# Interface Substitutions in a Helical Minibinder against Ribosomal Protein bS16

## The target site

The target is small ribosomal subunit protein bS16 from an unclassified member of the Elusimicrobiota; bS16 is a component of the bacterial 30S ribosomal subunit. The site poses a mixed chemical problem. Its strands present the aromatic rings of Phe6, Tyr17 and Tyr39, with Pro41 nearby, so part of the surface is greasy yet edged with hydroxyl groups. Arg8 and Arg28 add positive charge on one side. A target helix contributes Asp67, Thr68, Asn71, Leu72 and Glu75, a mostly polar and acidic face with one aliphatic residue in it. A binder must therefore cover carbon-rich surface without leaving charged and polar groups poorly matched.

Target sequence: MVRIRFQREGKPGQAYYRLVAVDRRAKRDGRPIEVIGYYNPRLEKEKLKLDEARLTYWRSQGALPSDTVKNLLVESGIWKPTK

The binder is a 94-residue helical minibinder.

Starting design: SEEKKERKKKLEEFEKGLEEDIEEIKNDPNLSKEEKKRKRKMLIITVATRMDDETLEELGFTKEEAKKIQNLLNEMSDEGLEEVLEILREKRAQ

Modelled complex:
């Protein structure tokens, strides 16, 4: 089963994150199946750069985001429930 | 030891940084209530991203403490964030 999660990158104190599709049992720093975006919380604007087509593909394959990734996508307006 | 001292230093920096970020949002005169709420949610997401299992273990938290911290952050609430800050303070005091 594929998960969509953050993978930490960069130097201590200057971390940024890959948004990755990864096998459920892969270690946190393990090799991902695909990098589908980047999240840099230190930026004032454009903190999230996401390939939405690849996100849509992995969601269609049953991939589940981690809680933190889901919260980011909701707050970024990418994951909006319709009424 | 030097590792234990480094662990406490990292914990203090994390705690102080979080405290400063909370105060910055609270005291910003240019933000509406809605803008402050959104900035606090983004702060929670940022903290949760940094507080993965490996980072919390490096800071000296048990698996049970780490799960509690992560659950509080995933609540996406001001109360949860403040409770996480208190947990950090208690850990540093040990």

Both the structures and the outcomes described here were computed, not measured, so every effect on binding is a prediction.

In the starting model, binder helix 2 supplied most of the contacts. Lys41 paired with target Glu75, Ile45 covered Asn71, Leu72 and Glu75, Thr46 hydrogen-bonded to Tyr39 and touched Pro41, and Thr49 sat against Phe6 and Tyr17. In helix 3, Asp53 formed a salt bridge with Arg28 and Thr55 a hydrogen bond with Arg8. Farther along, Asn74 hydrogen-bonded to Asp67, and Met76, in a loop, lay against Asn71.

## M42Q + D53L

This variant changed Met42 in helix 2 to glutamine and Asp53 in helix 3 to leucine. Predicted affinity decreased, and the starting design remained the working design. Met42 had only grazed target Leu72 and Glu75, whereas Asp53 had held a salt bridge with Arg28. Neither new side chain settled into a reliable modelled position. Leucine cannot pair with arginine, so the lost charge probably contributed, but the two effects were not separated.

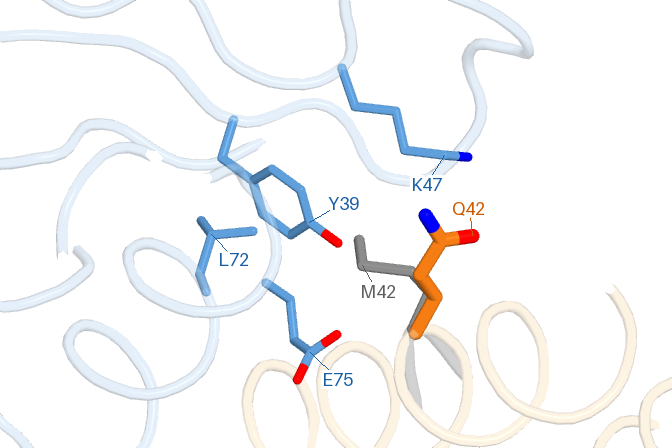
M42Q, laid onto the earlier design's pose, near target Tyr39, Lys47, Leu72 and Glu75; the old side chain is gray, the new one orange and the target's residues blue. Throughout, dashed lines are the polar contacts of just the one model drawn; some don't hold up in repeat predictions, and the text doesn't count them.

## K33E

Here Lys33, near the start of binder helix 2, became glutamate, a reversal of charge. Predicted binding was essentially unchanged, and the working design stayed as it was. The lysine had made no consistent contact with the target, and the glutamate gained no dependable one. The likely reason for the flat result is that this position lies too far from the target for its charge to matter much.

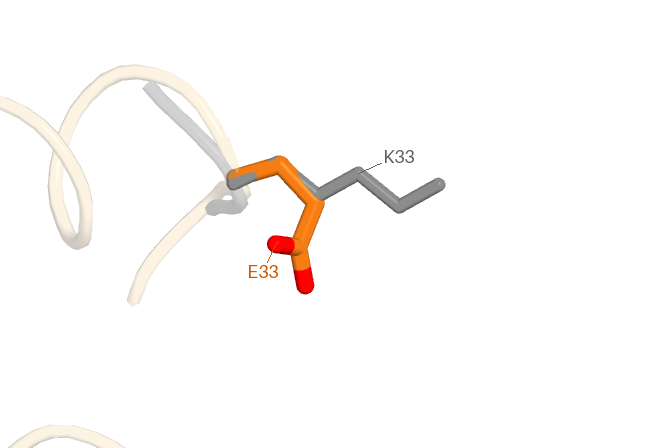
K33E, with no target residue close enough to be drawn.

## A48G + D52N

Two small changes were combined: Ala48 in helix 2 to glycine, and Asp52 in the following loop to asparagine. Predicted binding was weaker, so the working design was kept. Ala48 had made slight contact with target Thr68, and Asp52 had come near Arg8. The variant offered no trustworthy placement for either replacement. Asparagine lacks the negative charge that suits an arginine neighbor, which may explain part of the loss; the share due to glycine is unknown.

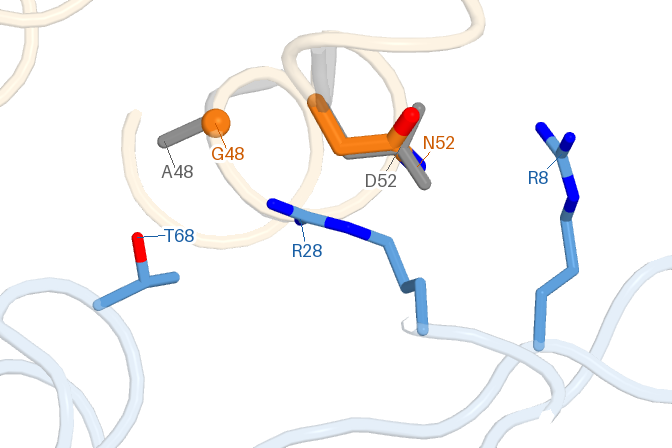
D52N and A48G, laid onto the earlier design's pose, near target Arg8, Arg28 and Thr68.

## T49I + M76L

Thr49, in the middle of helix 2, became isoleucine, while Met76, in the loop after helix 4, became leucine. Predicted affinity increased by a large margin, and this variant became the working design. Ile49 kept the threonine's contacts with Phe6 and Tyr17 and added Tyr39; Leu76 still lay against Asn71. Elsewhere, binder Glu58 gained a salt bridge with Arg8, and Asn74 a hydrogen bond with Asn71. The larger, fully nonpolar side chain at 49 plausibly suits the aromatic surface better, although the paired design does not isolate its contribution.

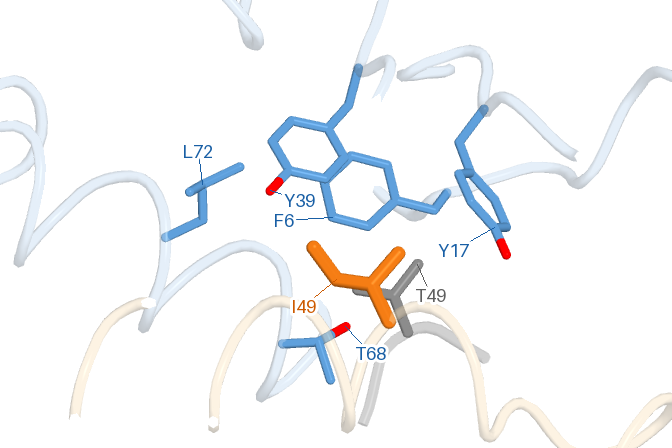
T49I near target Phe6, Tyr17, Tyr39, Thr68 and Leu72.

## M42G + N74D

In this variant Met42 was cut back to glycine and Asn74, in helix 4, was changed to aspartate. Predicted affinity decreased sharply, and the working design did not change. Asn74 had rested against target Asp67 and hydrogen-bonded to Asn71; Met42 had made only light contact with Leu72 and Glu75. Neither replacement had a clear modelled pose. An aspartate at 74 would place negative charge near the target's own Asp67, a likely source of repulsion, but removal of the methionine side chain may also have counted.

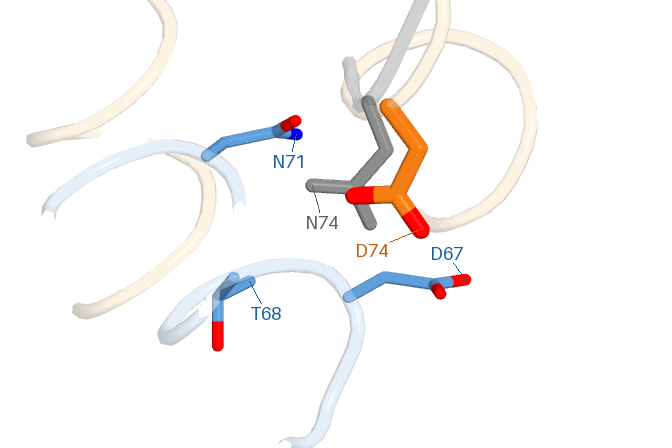
N74D, laid onto the earlier design's pose, near target Asp67, Thr68 and Asn71.

## I45H + E58V

Ile45 in helix 2 was replaced by histidine, and Glu58 in helix 3 by valine. Predicted binding became much weaker, leaving the working design in place. The isoleucine had covered Asn71, Leu72 and Glu75, and the glutamate had paired with Arg8. No well-defined contacts could be read for His45 or Val58. The variant gave up both a nonpolar contact and a charge that complemented arginine, and either loss could plausibly account for the drop.

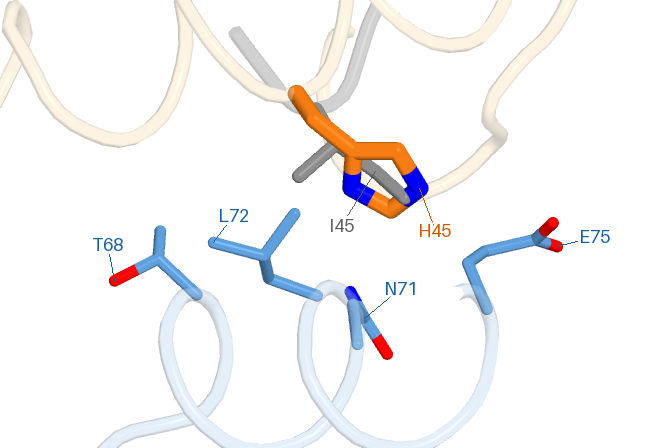
I45H near target Thr68, Asn71, Leu72 and Glu75.

## K10I

A single substitution in helix 1 turned Lys10 into isoleucine. Predicted affinity increased, and K10I was carried forward in the working design. The lysine had no lasting contact with the target, whereas Ile10 rested against Pro12. In the same model, Ile49 also reached Thr68 and binder Glu54 came up against Arg8. The simplest inference is that a nonpolar side chain suits the proline surface better than a charged one does.

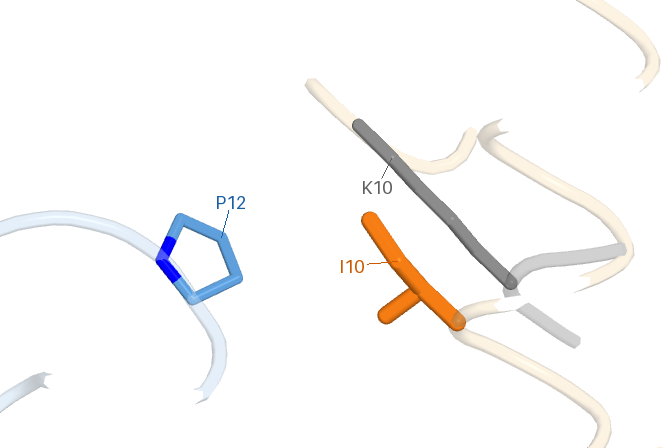
K10I near target Pro12.

## A48L + L76K

Ala48 was enlarged to leucine, and Leu76 was exchanged for lysine. Predicted binding was far weaker, and the working design was retained. Ala48 had only brushed Thr68, while Leu76 had lain against Asn71; neither replacement took up a dependable position. Leucine may be too bulky for the space beside Thr68, and lysine puts a charge where a nonpolar side chain had been. The result cannot be divided between them.

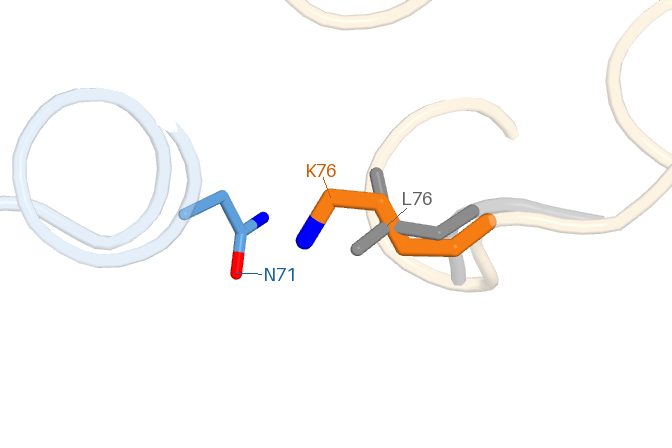
L76K, laid onto the earlier design's pose, near target Asn71.

## I49S

Position 49 was tested alone, with isoleucine changed to serine. Predicted affinity decreased by a large margin, so Ile49 stayed in the working design. Ile49 had touched Phe6, Tyr17, Tyr39 and Thr68, and the serine showed no reliable contact with any of them. Serine is smaller and more polar, and it probably leaves much of this aromatic surface uncovered.

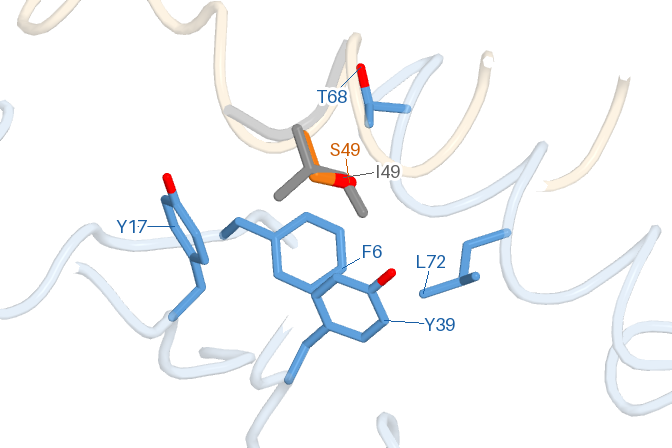
I49S, laid onto the earlier design's pose, near target Phe6, Tyr17, Tyr39, Thr68 and Leu72.

## R50Q

Next along helix 2, Arg50 became glutamine, which keeps a polar side chain but removes its positive charge. Predicted binding was stronger, and R50Q joined the working design. Both residues lay against Tyr17 and Pro41, and the hydrogen bond between binder Asn74 and target Asn71 disappeared from the model. The contacts therefore do not explain the gain. One possibility is that the arginine's charge had no partner here and was better left out.

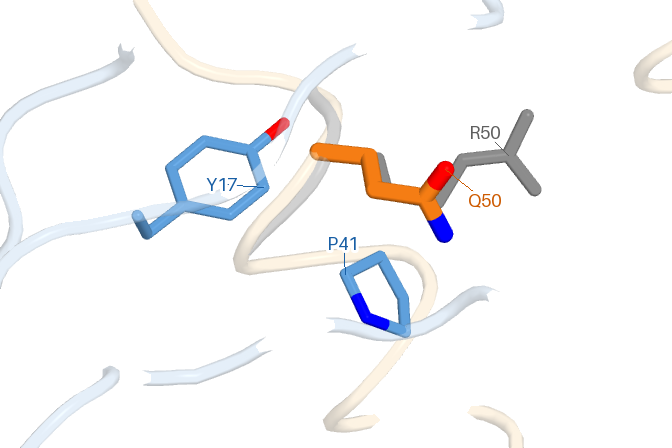
R50Q near target Tyr17 and Pro41.

## T46I + A48R

Thr46 became isoleucine and Ala48 became arginine, both on helix 2. Predicted affinity fell steeply, and the working design was unchanged. Ile46 still touched Tyr39 but lost the threonine's hydrogen bond to it, while Arg48 gained both contact and a hydrogen bond with Thr68. Ile10 and Met42 also picked up contacts, with Gly13 and with Leu72 and Ser76 of the target. Against these gains, Gln50 lost Pro41, Thr55 lost Pro12 and Leu76 lost Asn71. The large arginine may have shifted the binder's fit, so that new local contacts came at the expense of others.

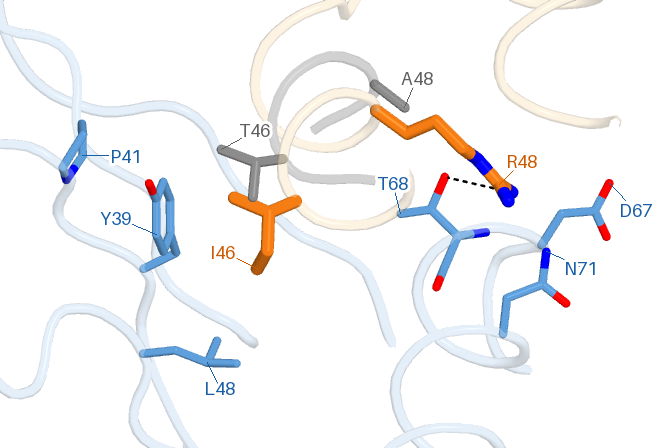
T46I and A48R near target Tyr39, Pro41, Leu48, Asp67, Thr68 and Asn71.

## L76M + G80A

Leu76 returned to methionine, as in the starting design, and Gly80 in helix 5 became alanine. Predicted affinity increased, and the pair entered the working design. Met76 kept the contact with Asn71 and added Glu75, while position 80 had no steady target contact before or after. Thr46 now lay against Tyr39 without the hydrogen bond, Ala48 touched Thr68, and Gln50 reached Tyr39; Met42 no longer touched Glu75. The longer, flexible methionine may reach more of the target helix. Alanine generally favors helix more than glycine does, so G80A could have helped indirectly.

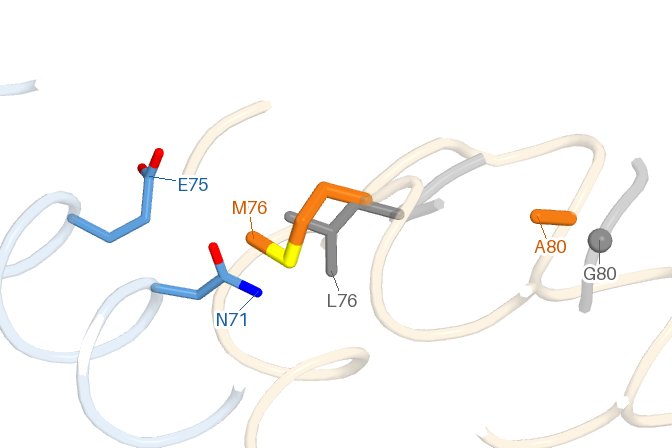
L76M and G80A near target Asn71 and Glu75.

## I45F

Ile45 was replaced by phenylalanine, with no other change. Predicted binding was much weaker, and the working design kept its isoleucine. Phe45 still touched Asn71, Leu72 and Glu75, so the contacts at this position alone do not account for the loss. Nearby, however, Asn74 came away from Asp67 and Met76 from Asn71. The bulkier aromatic ring probably crowds this part of the interface.

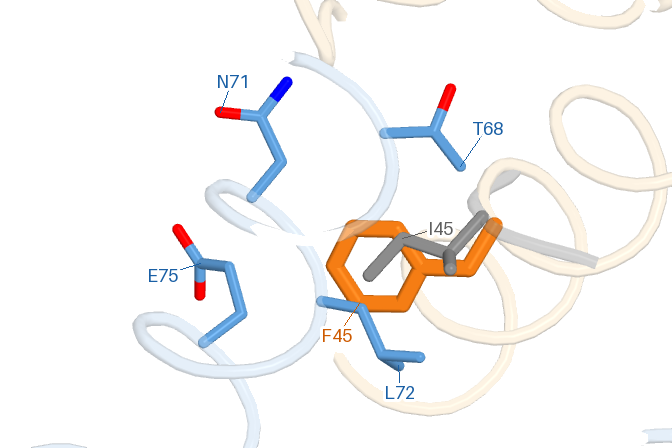
I45F near target Thr68, Asn71, Leu72 and Glu75.

## M42E + I45L

This variant placed glutamate at 42 and leucine at 45, one helical turn apart on helix 2. Predicted affinity decreased greatly, and the working design held. Met42 had been in contact with Leu72, and Ile45 with Asn71, Leu72 and Glu75; neither new residue had a clear pose. Glutamate puts negative charge beside nonpolar Leu72 and near the target's Glu75, a poor match on both counts. Whether leucine at 45 did any harm of its own cannot be told.

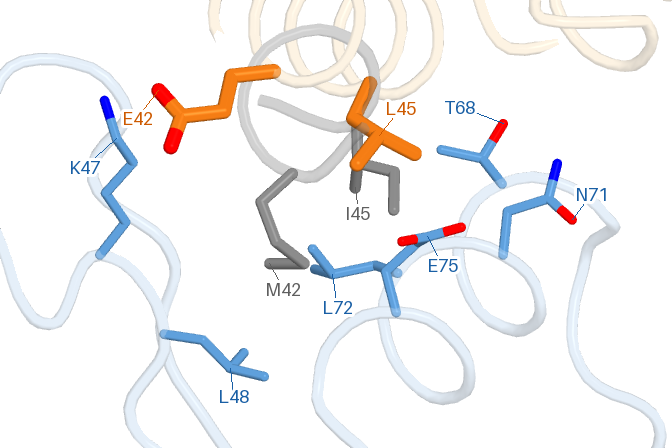
I45L and M42E near target Lys47, Leu48, Thr68, Asn71, Leu72 and Glu75.

## D52Q

Asp52, in the loop between helices 2 and 3, was changed to glutamine. Predicted binding was about the same, so the substitution was not carried forward. The aspartate had made only slight contact with Arg8 and Tyr17, whereas Gln52 formed hydrogen bonds with Arg5 and with the backbone of Phe6. Those new bonds brought no predicted benefit, perhaps because they were offset by the loss of a negative charge near arginine.

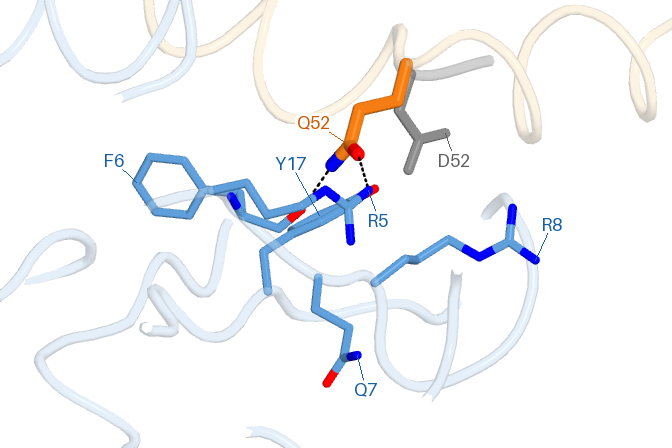
D52Q near target Arg5, Phe6, Gln7, Arg8 and Tyr17.

## I49D + Q50D

Neighboring residues Ile49 and Gln50 both became aspartate. Predicted affinity collapsed, and the working design was left alone. Ile49 had covered Phe6, Tyr17 and Tyr39, and Gln50 had lain against Tyr17, Tyr39 and Pro41; neither aspartate could be placed with any assurance. Two short, charged side chains are an unfavorable exchange against aromatic rings and proline, though the variant does not show which did more damage.

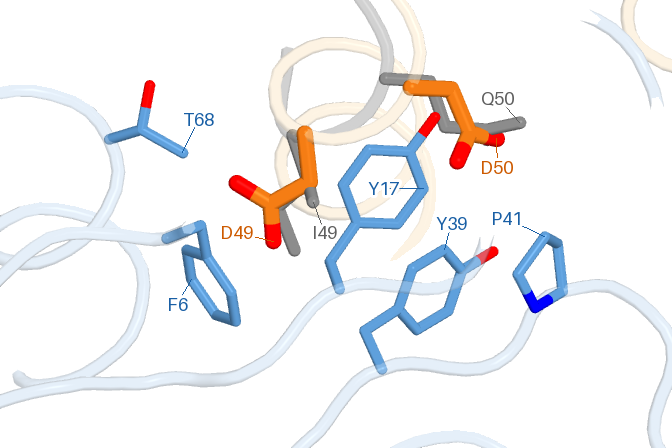
I49D and Q50D, laid onto the earlier design's pose, near target Phe6, Tyr17, Tyr39, Pro41 and Thr68.

## I45M + E54R

Ile45 became methionine, and Glu54 in helix 3 became arginine. Predicted binding was weaker, and the working design stood. Met45 kept all three of the isoleucine's contacts. Glu54 had formed a salt bridge with Arg8 and touched Arg28; its replacement stayed beside Arg8 but brought like charge to it. Lys41 also lost Glu75, and Glu58 lost Pro12. Repulsion between the arginines is the likelier cause, though methionine's part was not tested separately.

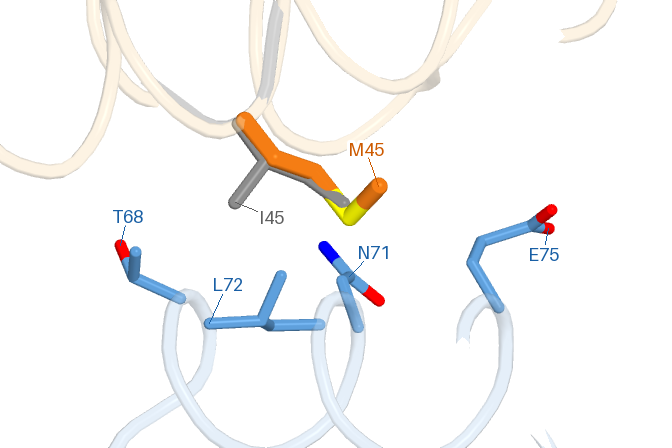
I45M near target Thr68, Asn71, Leu72 and Glu75.

## Q50V

Gln50 alone was changed to valine, a shorter, nonpolar side chain. Predicted affinity decreased by a large margin, so glutamine remained in the working design. Val50 still touched Tyr17 and Pro41 but lost Tyr39. Thr46 regained its hydrogen bond to Tyr39, Ile49 reached Thr68, and Asn74 hydrogen-bonded to Thr68, while Ala48 lost Thr68 and Glu58 lost Pro12. Glutamine's extra length and polarity probably serve better beside the tyrosines.

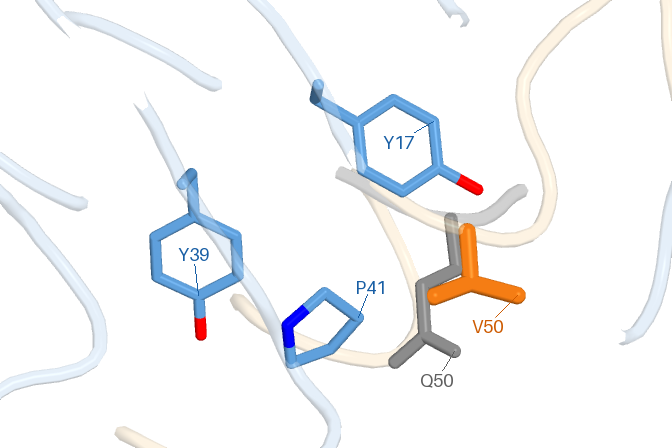
Q50V near target Tyr17, Tyr39 and Pro41.

## I49E

The isoleucine at 49 was replaced by glutamate. Predicted binding was far weaker, and the working design was not altered. Ile49's contacts with Phe6, Tyr17 and Tyr39 had no dependable counterpart in the variant. Glutamate is no small residue, so lost size alone is an unlikely explanation; its charge is probably poorly suited to this aromatic patch.

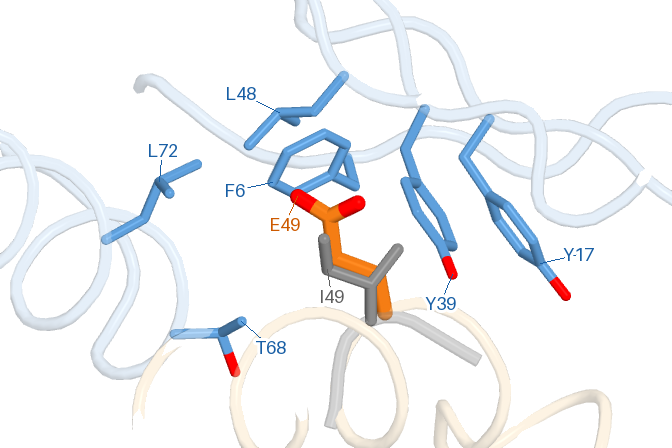
I49E, laid onto the earlier design's pose, near target Phe6, Tyr17, Tyr39, Leu48, Thr68 and Leu72.

## The final design

The best design overall was the working design established by L76M + G80A. It differs from the start by K10I, T49I, R50Q and G80A, with the original methionine back at 76, and its predicted affinity is far higher than the starting design's.

Final design: SEEKKERKKILEEFEKGLEEDIEEIKNDPNLSKEEKKRKRKMLIITVAIQMDDETLEELGFTKEEAKKIQNLLNEMSDEALEEVLEILREKRAQ

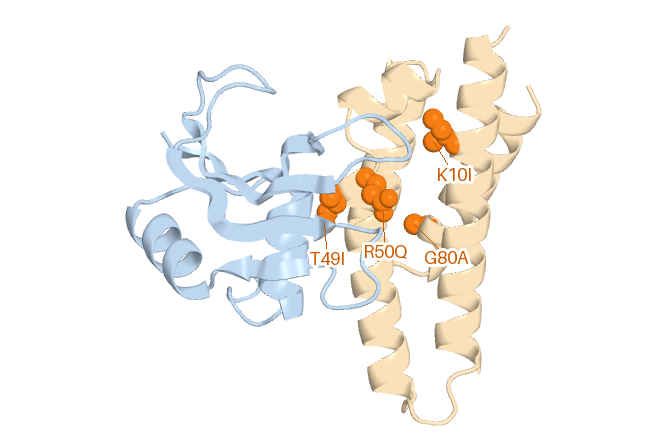
The whole final complex, with the target pale blue, the binder pale orange and the side chains that differ from the start shown as orange spheres.

## What this target wants from a binder

The predictions favor a helix that lays a nonpolar side chain across Phe6, Tyr17 and Tyr39. Position 49 carries that role, and isoleucine suits it: serine and glutamate each caused a large predicted loss on their own. Position 50, beside Tyr17, Tyr39 and Pro41, favors a neutral polar side chain of some length, since glutamine was predicted to do better than either arginine or valine.

Against the target helix, position 45 favors isoleucine. Phenylalanine alone was much worse despite keeping its contacts; histidine, leucine and methionine also lost ground, but always alongside another change. Methionine at 42 and a small alanine at 48 look worth keeping, with the same caution, because their replacements were never tested alone. Position 76 appears to favor a flexible nonpolar residue, and the asparagine at 74 is best not exchanged for an acid near Asp67.

Toward Arg8 and Arg28, the modelled interface favors acidic side chains, notably Glu54 and Glu58, though the variants that removed them also carried other changes. At the edge, isoleucine at 10 gives Pro12 a nonpolar partner. Overall, the predictions advise against charge on the aromatic patch, added bulk on the crowded helix face and positive charge beside the arginines.